The binder covers a mixed surface on TsaE, a tRNA threonylcarbamoyladenosine biosynthesis protein from Alphaproteobacteria. At one end is an acidic helical stretch with neighboring loops, and at the other is a set of strands offering backbone groups, aromatic rings and more carboxylates. Every structure and binding effect described here is a model prediction, and experiments might show something different.

Target sequence: MSRIIKTVHLTDENATMALGAWLAPLLHASDVILLKGDLGAGKTTWARGLICALLGDVEVPSPTYTLLQTYDAPNFEVWHFDLYRLKLENDVWELGIEEALEDGVCLIEWPERIDGLLNGTELTIMLNIDETGRTANVVGNADWEARLGDA

Starting binder, a 92-residue minibinder: MTPLERYKRQLRELAELVYLEAVDYFNRYGRNASDDAGVLTDEEFRELFLRRMREYGIEPDETDEGEQFLEVAITGAFQKMLRYVNRARRAQ

Modelled complex:
Amino acid sequence: MSRIIKTVHLTDENATMALGAWLAPLLHASDVILLKGDLGAGKTTWARGLICALLGDVEVPSPTYTLLQTYDAPNFEVWHFDLYRLKLENDVWELGIEEALEDGVCLIEWPERIDGLLNGTELTIMLNIDETGRTANVVGNADWEARLGDA
Amino acid sequence: MTPLERYKRQLRELAELVYLEAVDYFNRYGRNASDDAGVLTDEEFRELFLRRMREYGIEPDETDEGEQFLEVAITGAFQKMLRYVNRARRAQ
Repeated sequence: MSRIIKTVHLTDENATMALGAWLAPLLHASDVILLKGDLGAGKTTWARGLICALLGDVEVPSPTYTLLQTYDAPNFEVWHFDLYRLKLENDVWELGIEEALEDGVCLIEWPERIDGLLNGTELTIMLNIDETGRTANVVGNADWEARLGDA
Repeated sequence: MTPLERYKRQLRELAELVYLEAVDYFNRYGRNASDDAGVLTDEEFRELFLRRMREYGIEPDETDEGEQFLEVAITGAFQKMLRYVNRARRAQ
């Protein structure tokens, strides 16, 4: 059963990156992080914060057109998907998502495009735009809540 | 088998061949380098893929689904090459 674990007001881009960086040391191989929110809500900025926390100052382009970018982190590969342009759910297999789910850490923007492949154990970062910035809801199951409570 | 299903099968086979060609290039010219020598860029890999596609007589499927699958096949094979390169460099 999923619940809101944490709600964070994000006043600027740095705050969005910092939330991503906060999660980075808590990740294990096979973790799946769903990034939800409208265009411009900060999904790629959040992912950049996480990836840079694992790898240092690396270029993290938006994979909206390429659908996938992978990064070689010390303990696992990070697979940054943006599925906005994906038309057919099963085409995601050609991007190597089976390997990603088994051995990597997945950051998935627009995960609604592959709902049929998700099993409900994922952590969701819900980004919403408001007049003063953004609000992030961190949503997950009891196992995620326990893991994140120690941080 | 529909024309789209045949096209996808052709592109899967091509993606494996182009992946292997890009890896062979890295192994010959890039494995002992400390930078991007011997590693095809995104644009170079795409150009190679499209060139081999033409050489093998694979006609583009102009449906939205066909165009999307072409992008998926290229991206998947390119990222697979990058993972190979990264793993090879880490093993050194």

The binder works mainly through its third helix. At the start, its Glu65, Gln68, Phe69 and Val72 face the target region running from Arg85 to Leu95. Binder Thr75 meets target Thr66 and Leu95, and binder Gln79 hydrogen-bonds to target Thr70. Farther along, binder Arg83, Asn86, Arg87 and Arg90 address target Asp72, Glu77, Trp79 and Glu99. From the first helix, Lys8 and Arg12 form salt bridges with target Asp91 and Glu94, respectively. Each trial makes one mutation in the incumbent, the best design so far, and is judged against it.

The first trial, Q79N, ranks worse. Binder Gln79 lies against target Leu68 and Gln69 and hydrogen-bonds to Thr70, including its backbone. Asparagine keeps the amide but is one methylene shorter, which may leave it poorly placed in this design. The mutant cannot be positioned reliably on the target, so its contacts are unknown.

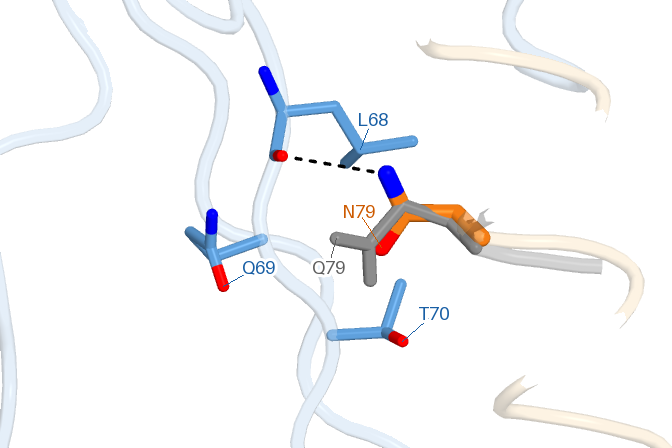
Q79N beside target Leu68, Gln69 and Thr70, with the old side chain in gray, the new one in orange and target residues in blue. Only one of the repeated predictions is pictured each time, with dashes for its possible hydrogen bonds; the discussion ignores those that don't recur across predictions.

For R83Y, the predicted effect is negative. Binder Arg83 rests against target Thr70, Glu77 and Trp79 and forms a salt bridge with Glu99. Tyrosine has neither the positive charge nor the flexibility of arginine, a plausible handicap among these acids, though the modelled complex is too uncertain to confirm it.

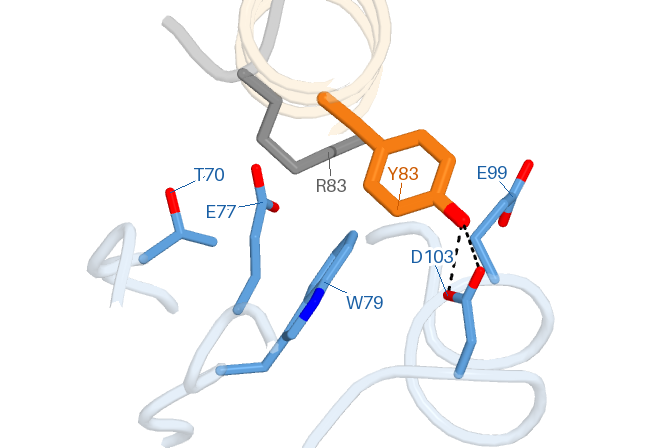
R83Y with target Thr70, Glu77, Trp79, Glu99 and Asp103.

G76L is computed to be unfavorable. Binder Gly76, in the middle of the third helix, only grazes target Glu94 and Leu95. That could indicate a cavity to fill or an approach too close to admit a side chain. The outcome suggests the latter, although the leucine variant gives no dependable binding geometry to inspect. The starting design remains the incumbent.

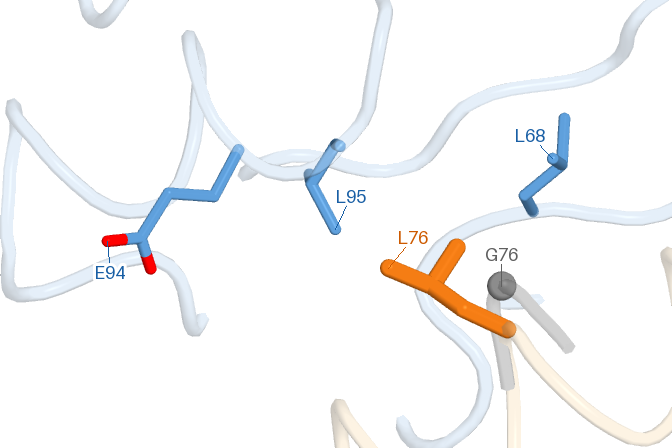
G76L near target Leu68, Glu94 and Leu95.

M53Y ranks better and is carried forward. Position 53 is in the binder's second helix, and neither methionine nor tyrosine makes lasting contact with the target. The ring might alter packing within the binder, but the interface contacts do not explain the gain.

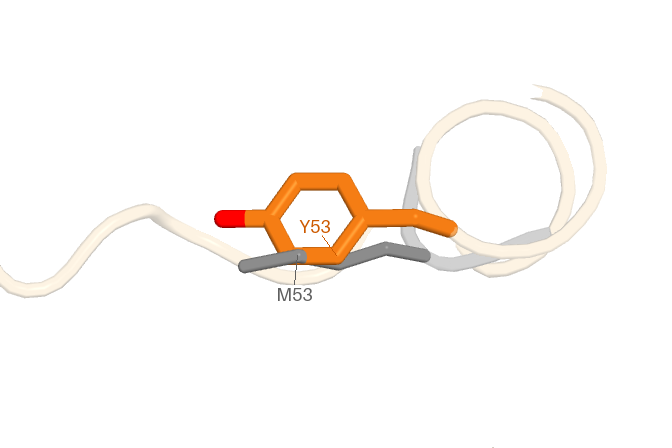
M53Y, with no target residue near enough to be drawn.

Next, N86R is expected to help. Binder Asn86 touches only target Asp72. Arginine keeps that contact, extends to Tyr71, and hydrogen-bonds to Thr70, backbone included. A long side chain ending in several hydrogen-bond donors appears well suited to this strand, and its positive charge matches the acidic surroundings. Arg86 joins Tyr53 in the incumbent.

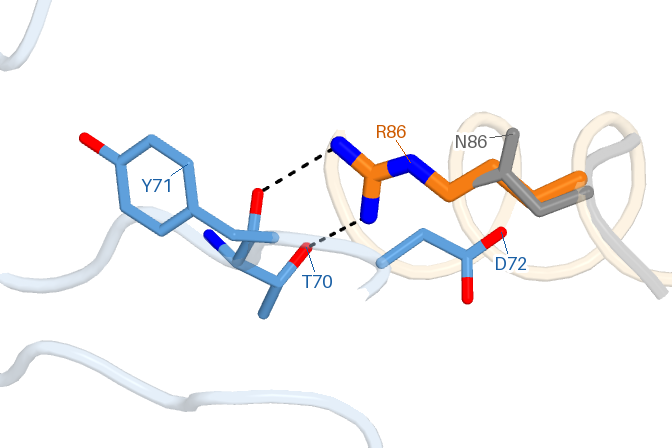
N86R alongside target Thr70, Tyr71 and Asp72.

Q68F ranks far worse. Binder Gln68 hydrogen-bonds to the backbone of target Arg85 and Lys87 and lies against Leu86 and Lys87. Phenylalanine touches Arg85 and Lys87 but cannot make those bonds. Farther away, binder Thr75 loses its packing against target Thr66, and binder Arg86 parts from Tyr71. These distant changes suggest that the ring disturbs the seating of the helix.

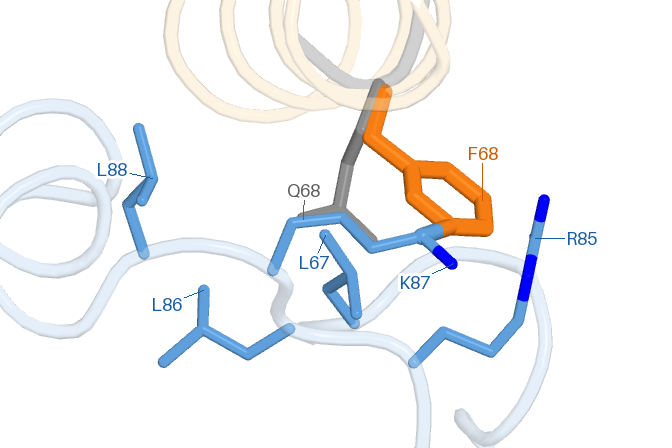
Q68F among target Leu67, Arg85, Leu86, Lys87 and Leu88.

With R86K, the predicted effect is strongly negative. Lysine preserves the binder's charge, the contact with target Asp72 and the bond to the Thr70 backbone. It gives up the additional hydrogen bonding to Thr70 and the contact with Tyr71, while binder Gln79 loses touch with target Gln69. Charge alone is evidently insufficient, and arginine's broad, flat guanidinium group is probably what matters.

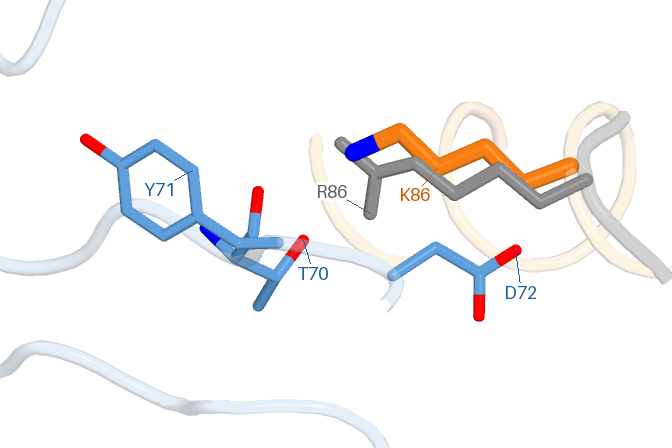
R86K next to target Thr70, Tyr71 and Asp72.

F69N is computed to be highly unfavorable. Binder Phe69 lies against Asp91 and Glu94 on the target's helix. Although these residues are charged, their carbon atoms offer a surface that a ring can cover. A small polar amide would probably leave much of it bare, but the mutant's placement is too uncertain to show this.

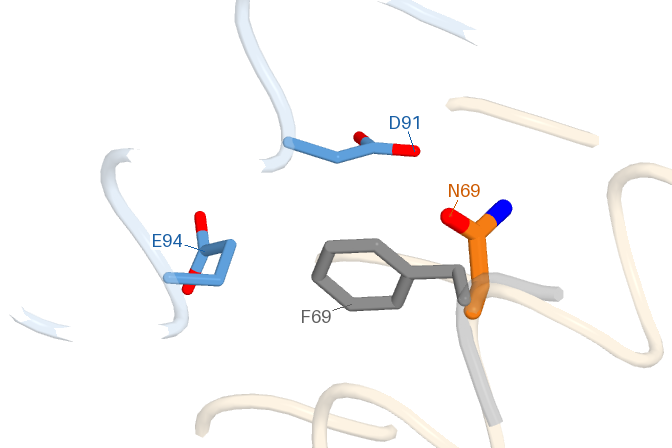
F69N facing target Asp91 and Glu94.

Reversing a charge with E65R is expected to hurt. Near the start of the binder's third helix, glutamate and arginine both touch target Leu88, so the contacts do not account for the result. Repulsion from the neighboring target Lys87 is one possibility. The incumbent still carries just M53Y and N86R.

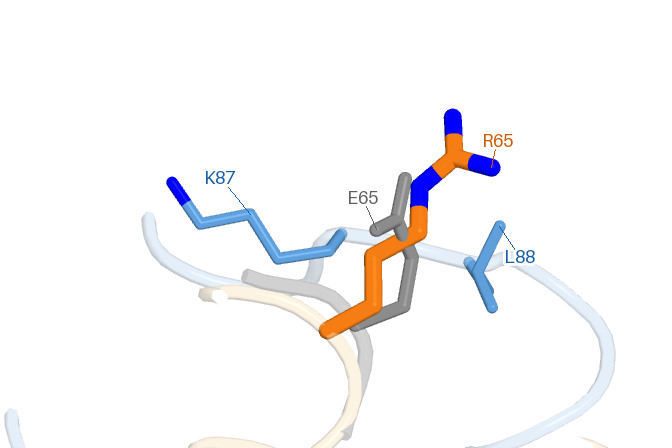
E65R beside target Lys87 and Leu88.

For V72I, the predicted effect is positive, and the mutation is kept. Binder Val72 sits against target Glu94 and Leu95. Isoleucine holds on to both and also reaches Leu67. Its extra carbon probably fills a little hydrophobic space between the target's leucines while preserving the branched shape of valine.

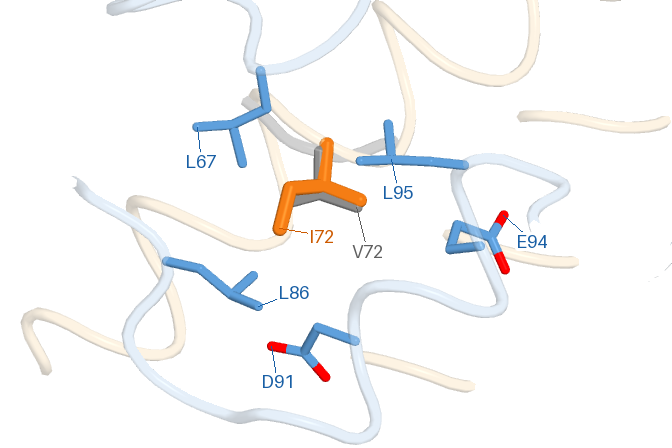
V72I surrounded by target Leu67, Leu86, Asp91, Glu94 and Leu95.

F69W ranks far worse. Tryptophan meets target Asp91 and Glu94 just as phenylalanine does. Elsewhere, binder Ile72 gains contact with Asp91, and binder Asp64 loses a contact it has by now made with target Lys87. These modest shifts hardly explain so large a drop. Taken with the asparagine result, it suggests a site that is particular about size and shape.

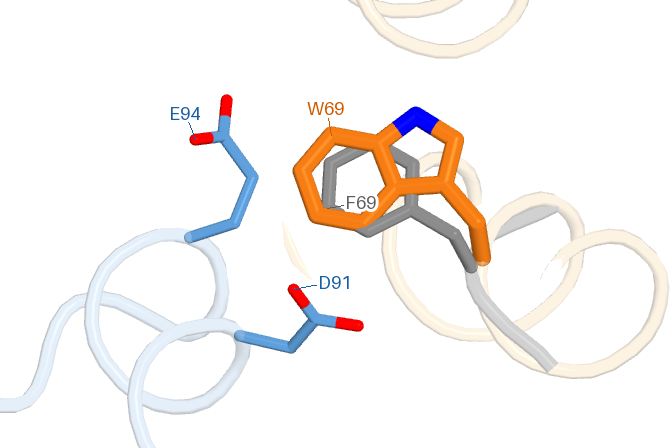
F69W against target Asp91 and Glu94.

Q79N, now made in a binder carrying Tyr53, Ile72 and Arg86, is computed to be favorable and enters the incumbent. Like glutamine in this background, asparagine touches target Leu68 and Thr70 and hydrogen-bonds to Thr70, although the bond to the backbone is lost. Binder Arg87 also switches its salt bridge from target Glu99 to Asp103.

The same mutation ranked worse in the starting design, so its value depends on the rest of the binder. Arg86 now engages the Thr70 backbone and may make the longer glutamine dispensable, but no trial isolates which of the intervening mutations is responsible.

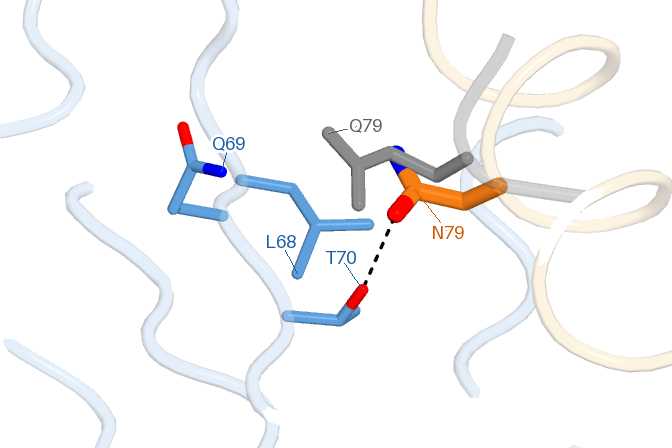
Q79N with target Leu68, Gln69 and Thr70.

Q68I ranks better and is also retained. Isoleucine gives up glutamine's bonds to the backbone of target Arg85 and Lys87 and its contact with Leu86, and instead nestles against Arg85 and Lys87. Binder Glu71 gains contact with target Thr66. There are apparent costs too, as binder Asp64 leaves Lys87 and binder Glu65 comes close to the similarly charged target Asp91.

Since isoleucine and phenylalanine both forfeit the hydrogen bonds, that loss alone cannot explain the Q68F result. A compact aliphatic group may simply fit this loop better than a ring.

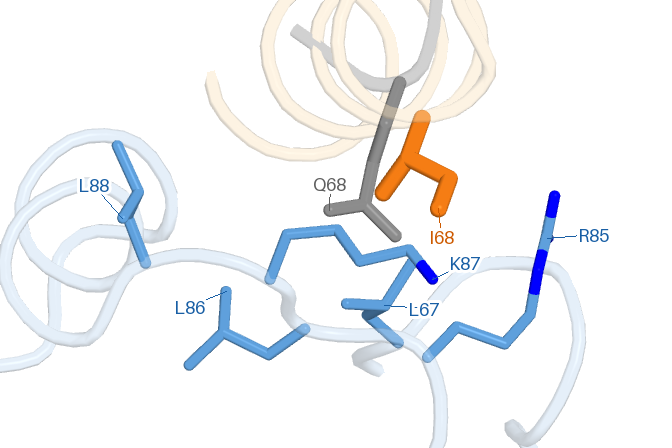
Q68I amid target Leu67, Arg85, Leu86, Lys87 and Leu88.

The predicted effect of E71I is about neutral, so the incumbent keeps its glutamate. Either binder side chain touches Tyr65 and Thr66 in a target loop. The contact seems to need some side-chain surface, with little preference between a charged and a hydrophobic one.

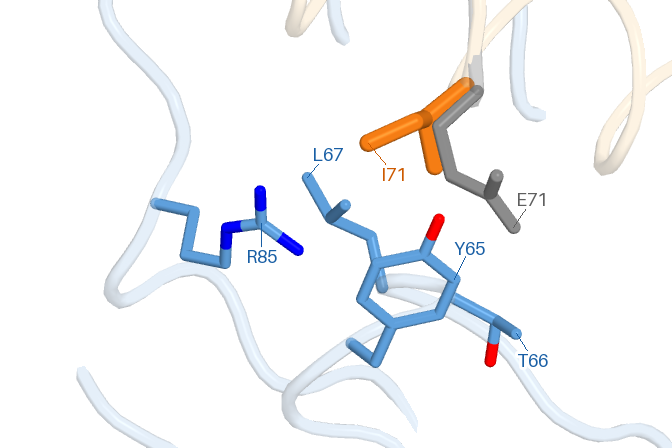
E71I near target Tyr65, Thr66, Leu67 and Arg85.

G76K is expected to hurt considerably. Where binder Gly76 only skims the surface, lysine touches target Leu95 and Gly96 and forms a salt bridge with Glu99. Binder Asp64 and Glu71 gain contacts with target Lys87 and Leu67, respectively, and binder Asn79 bonds to the Thr70 backbone. Meanwhile, binder Arg12 loses its packing against target Glu94, and binder Glu65 moves away from Lys87 and Asp91. As with leucine, the likely problem is that a side chain here forces the helix to shift, at a cost the new contacts do not repay.

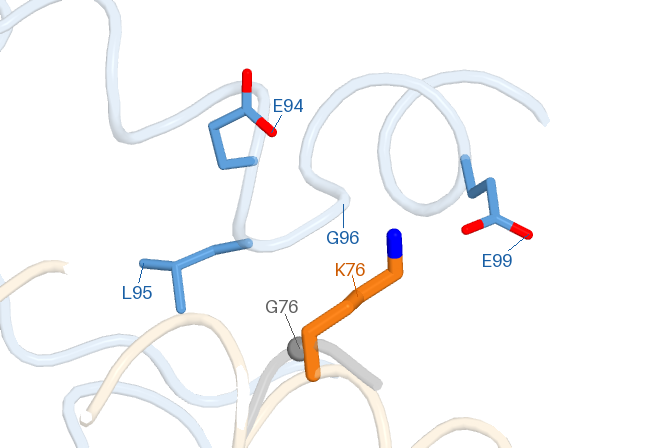
G76K with target Glu94, Leu95, Gly96 and Glu99.

I68F is computed to be strongly unfavorable. The ring touches target Arg85 and Lys87, as isoleucine does, and binder Ile72 gains contact with Asp91. However, binder Glu65 loses Lys87, and binder Glu71 and Thr75 both lose their packing against target Thr66. This time no hydrogen bonds are surrendered at position 68, which strengthens the inference that the ring's bulk or shape is at fault.

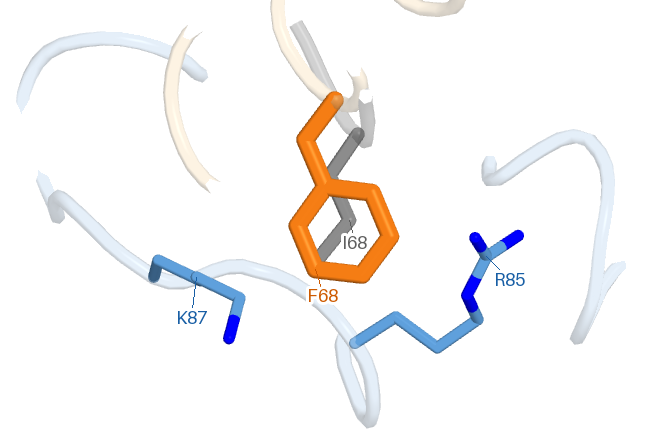
I68F beside target Arg85 and Lys87.

For L82F, the predicted effect is sharply negative. Binder Leu82 just brushes target Thr70, and the larger phenylalanine finds no consistent partner. Binder Arg86 gains contact with target Glu77 but loses its bond to the Thr70 backbone. Binder Arg87 loses the Asp103 salt bridge, and Thr75 again loses packing against target Thr66. The ring may disrupt its neighbors on the helix while contributing nothing itself.

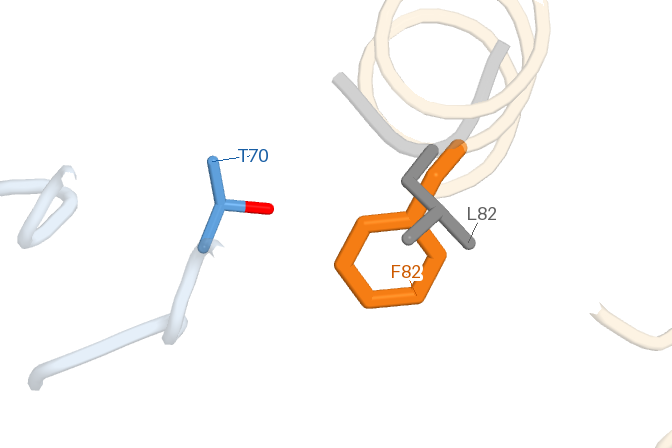
L82F next to target Thr70.

The best design overall combines M53Y, Q68I, V72I, Q79N and N86R. It ranks far better than the starting binder, and its interface is predicted with confidence.

Final sequence: MTPLERYKRQLRELAELVYLEAVDYFNRYGRNASDDAGVLTDEEFRELFLRRYREYGIEPDETDEGEIFLEIAITGAFNKMLRYVRRARRAQ

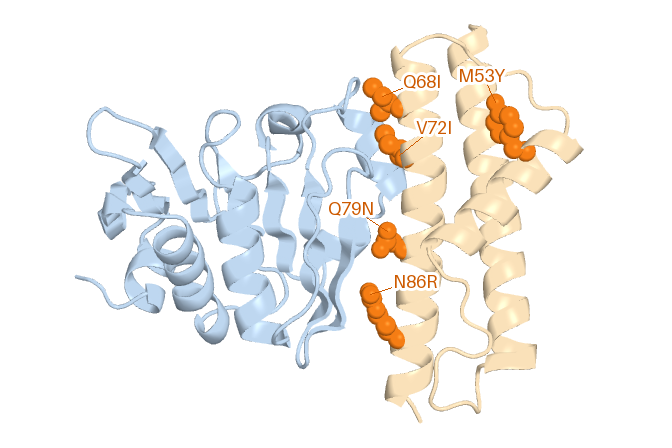
The whole final complex, with the target in pale blue, the binder in pale orange and side chains that differ from the start as orange spheres.

Toward the target's acidic helix and loops, the predictions favor closely fitted nonpolar side chains on the binder. These are Ile68 against target Arg85 and Lys87, Phe69 against Asp91 and Glu94, and Ile72 against Leu67, Glu94 and Leu95. Glycine is preferred at binder position 76. Binder Lys8, Arg12 and Thr75 are untested but keep their contacts with target Asp91, Glu94 and Thr66, respectively. Position 71 accepts glutamate or isoleucine, and Tyr53 is favored for reasons the interface does not reveal.

Along the strands, the predictions favor hydrogen-bond donors and arginines. Binder position 79 has an amide bonded to target Thr70, with asparagine preferred only in the later background. Binder Arg86 also bonds to Thr70 and, in the final model, forms a salt bridge with Glu77. Binder Arg83 lies against target Trp79 and pairs with Glu77 and Asp103, while the untested Arg87 and Arg90 pair with Asp103 and Asp72, respectively.

The predictions argue against phenylalanine at binder positions 68 and 82, tryptophan or asparagine at 69, leucine or lysine at 76, tyrosine at 83, lysine at 86 and arginine at 65. Extra bulk or a new salt bridge appears to be a poor trade on this target when it unsettles the rest of the helix.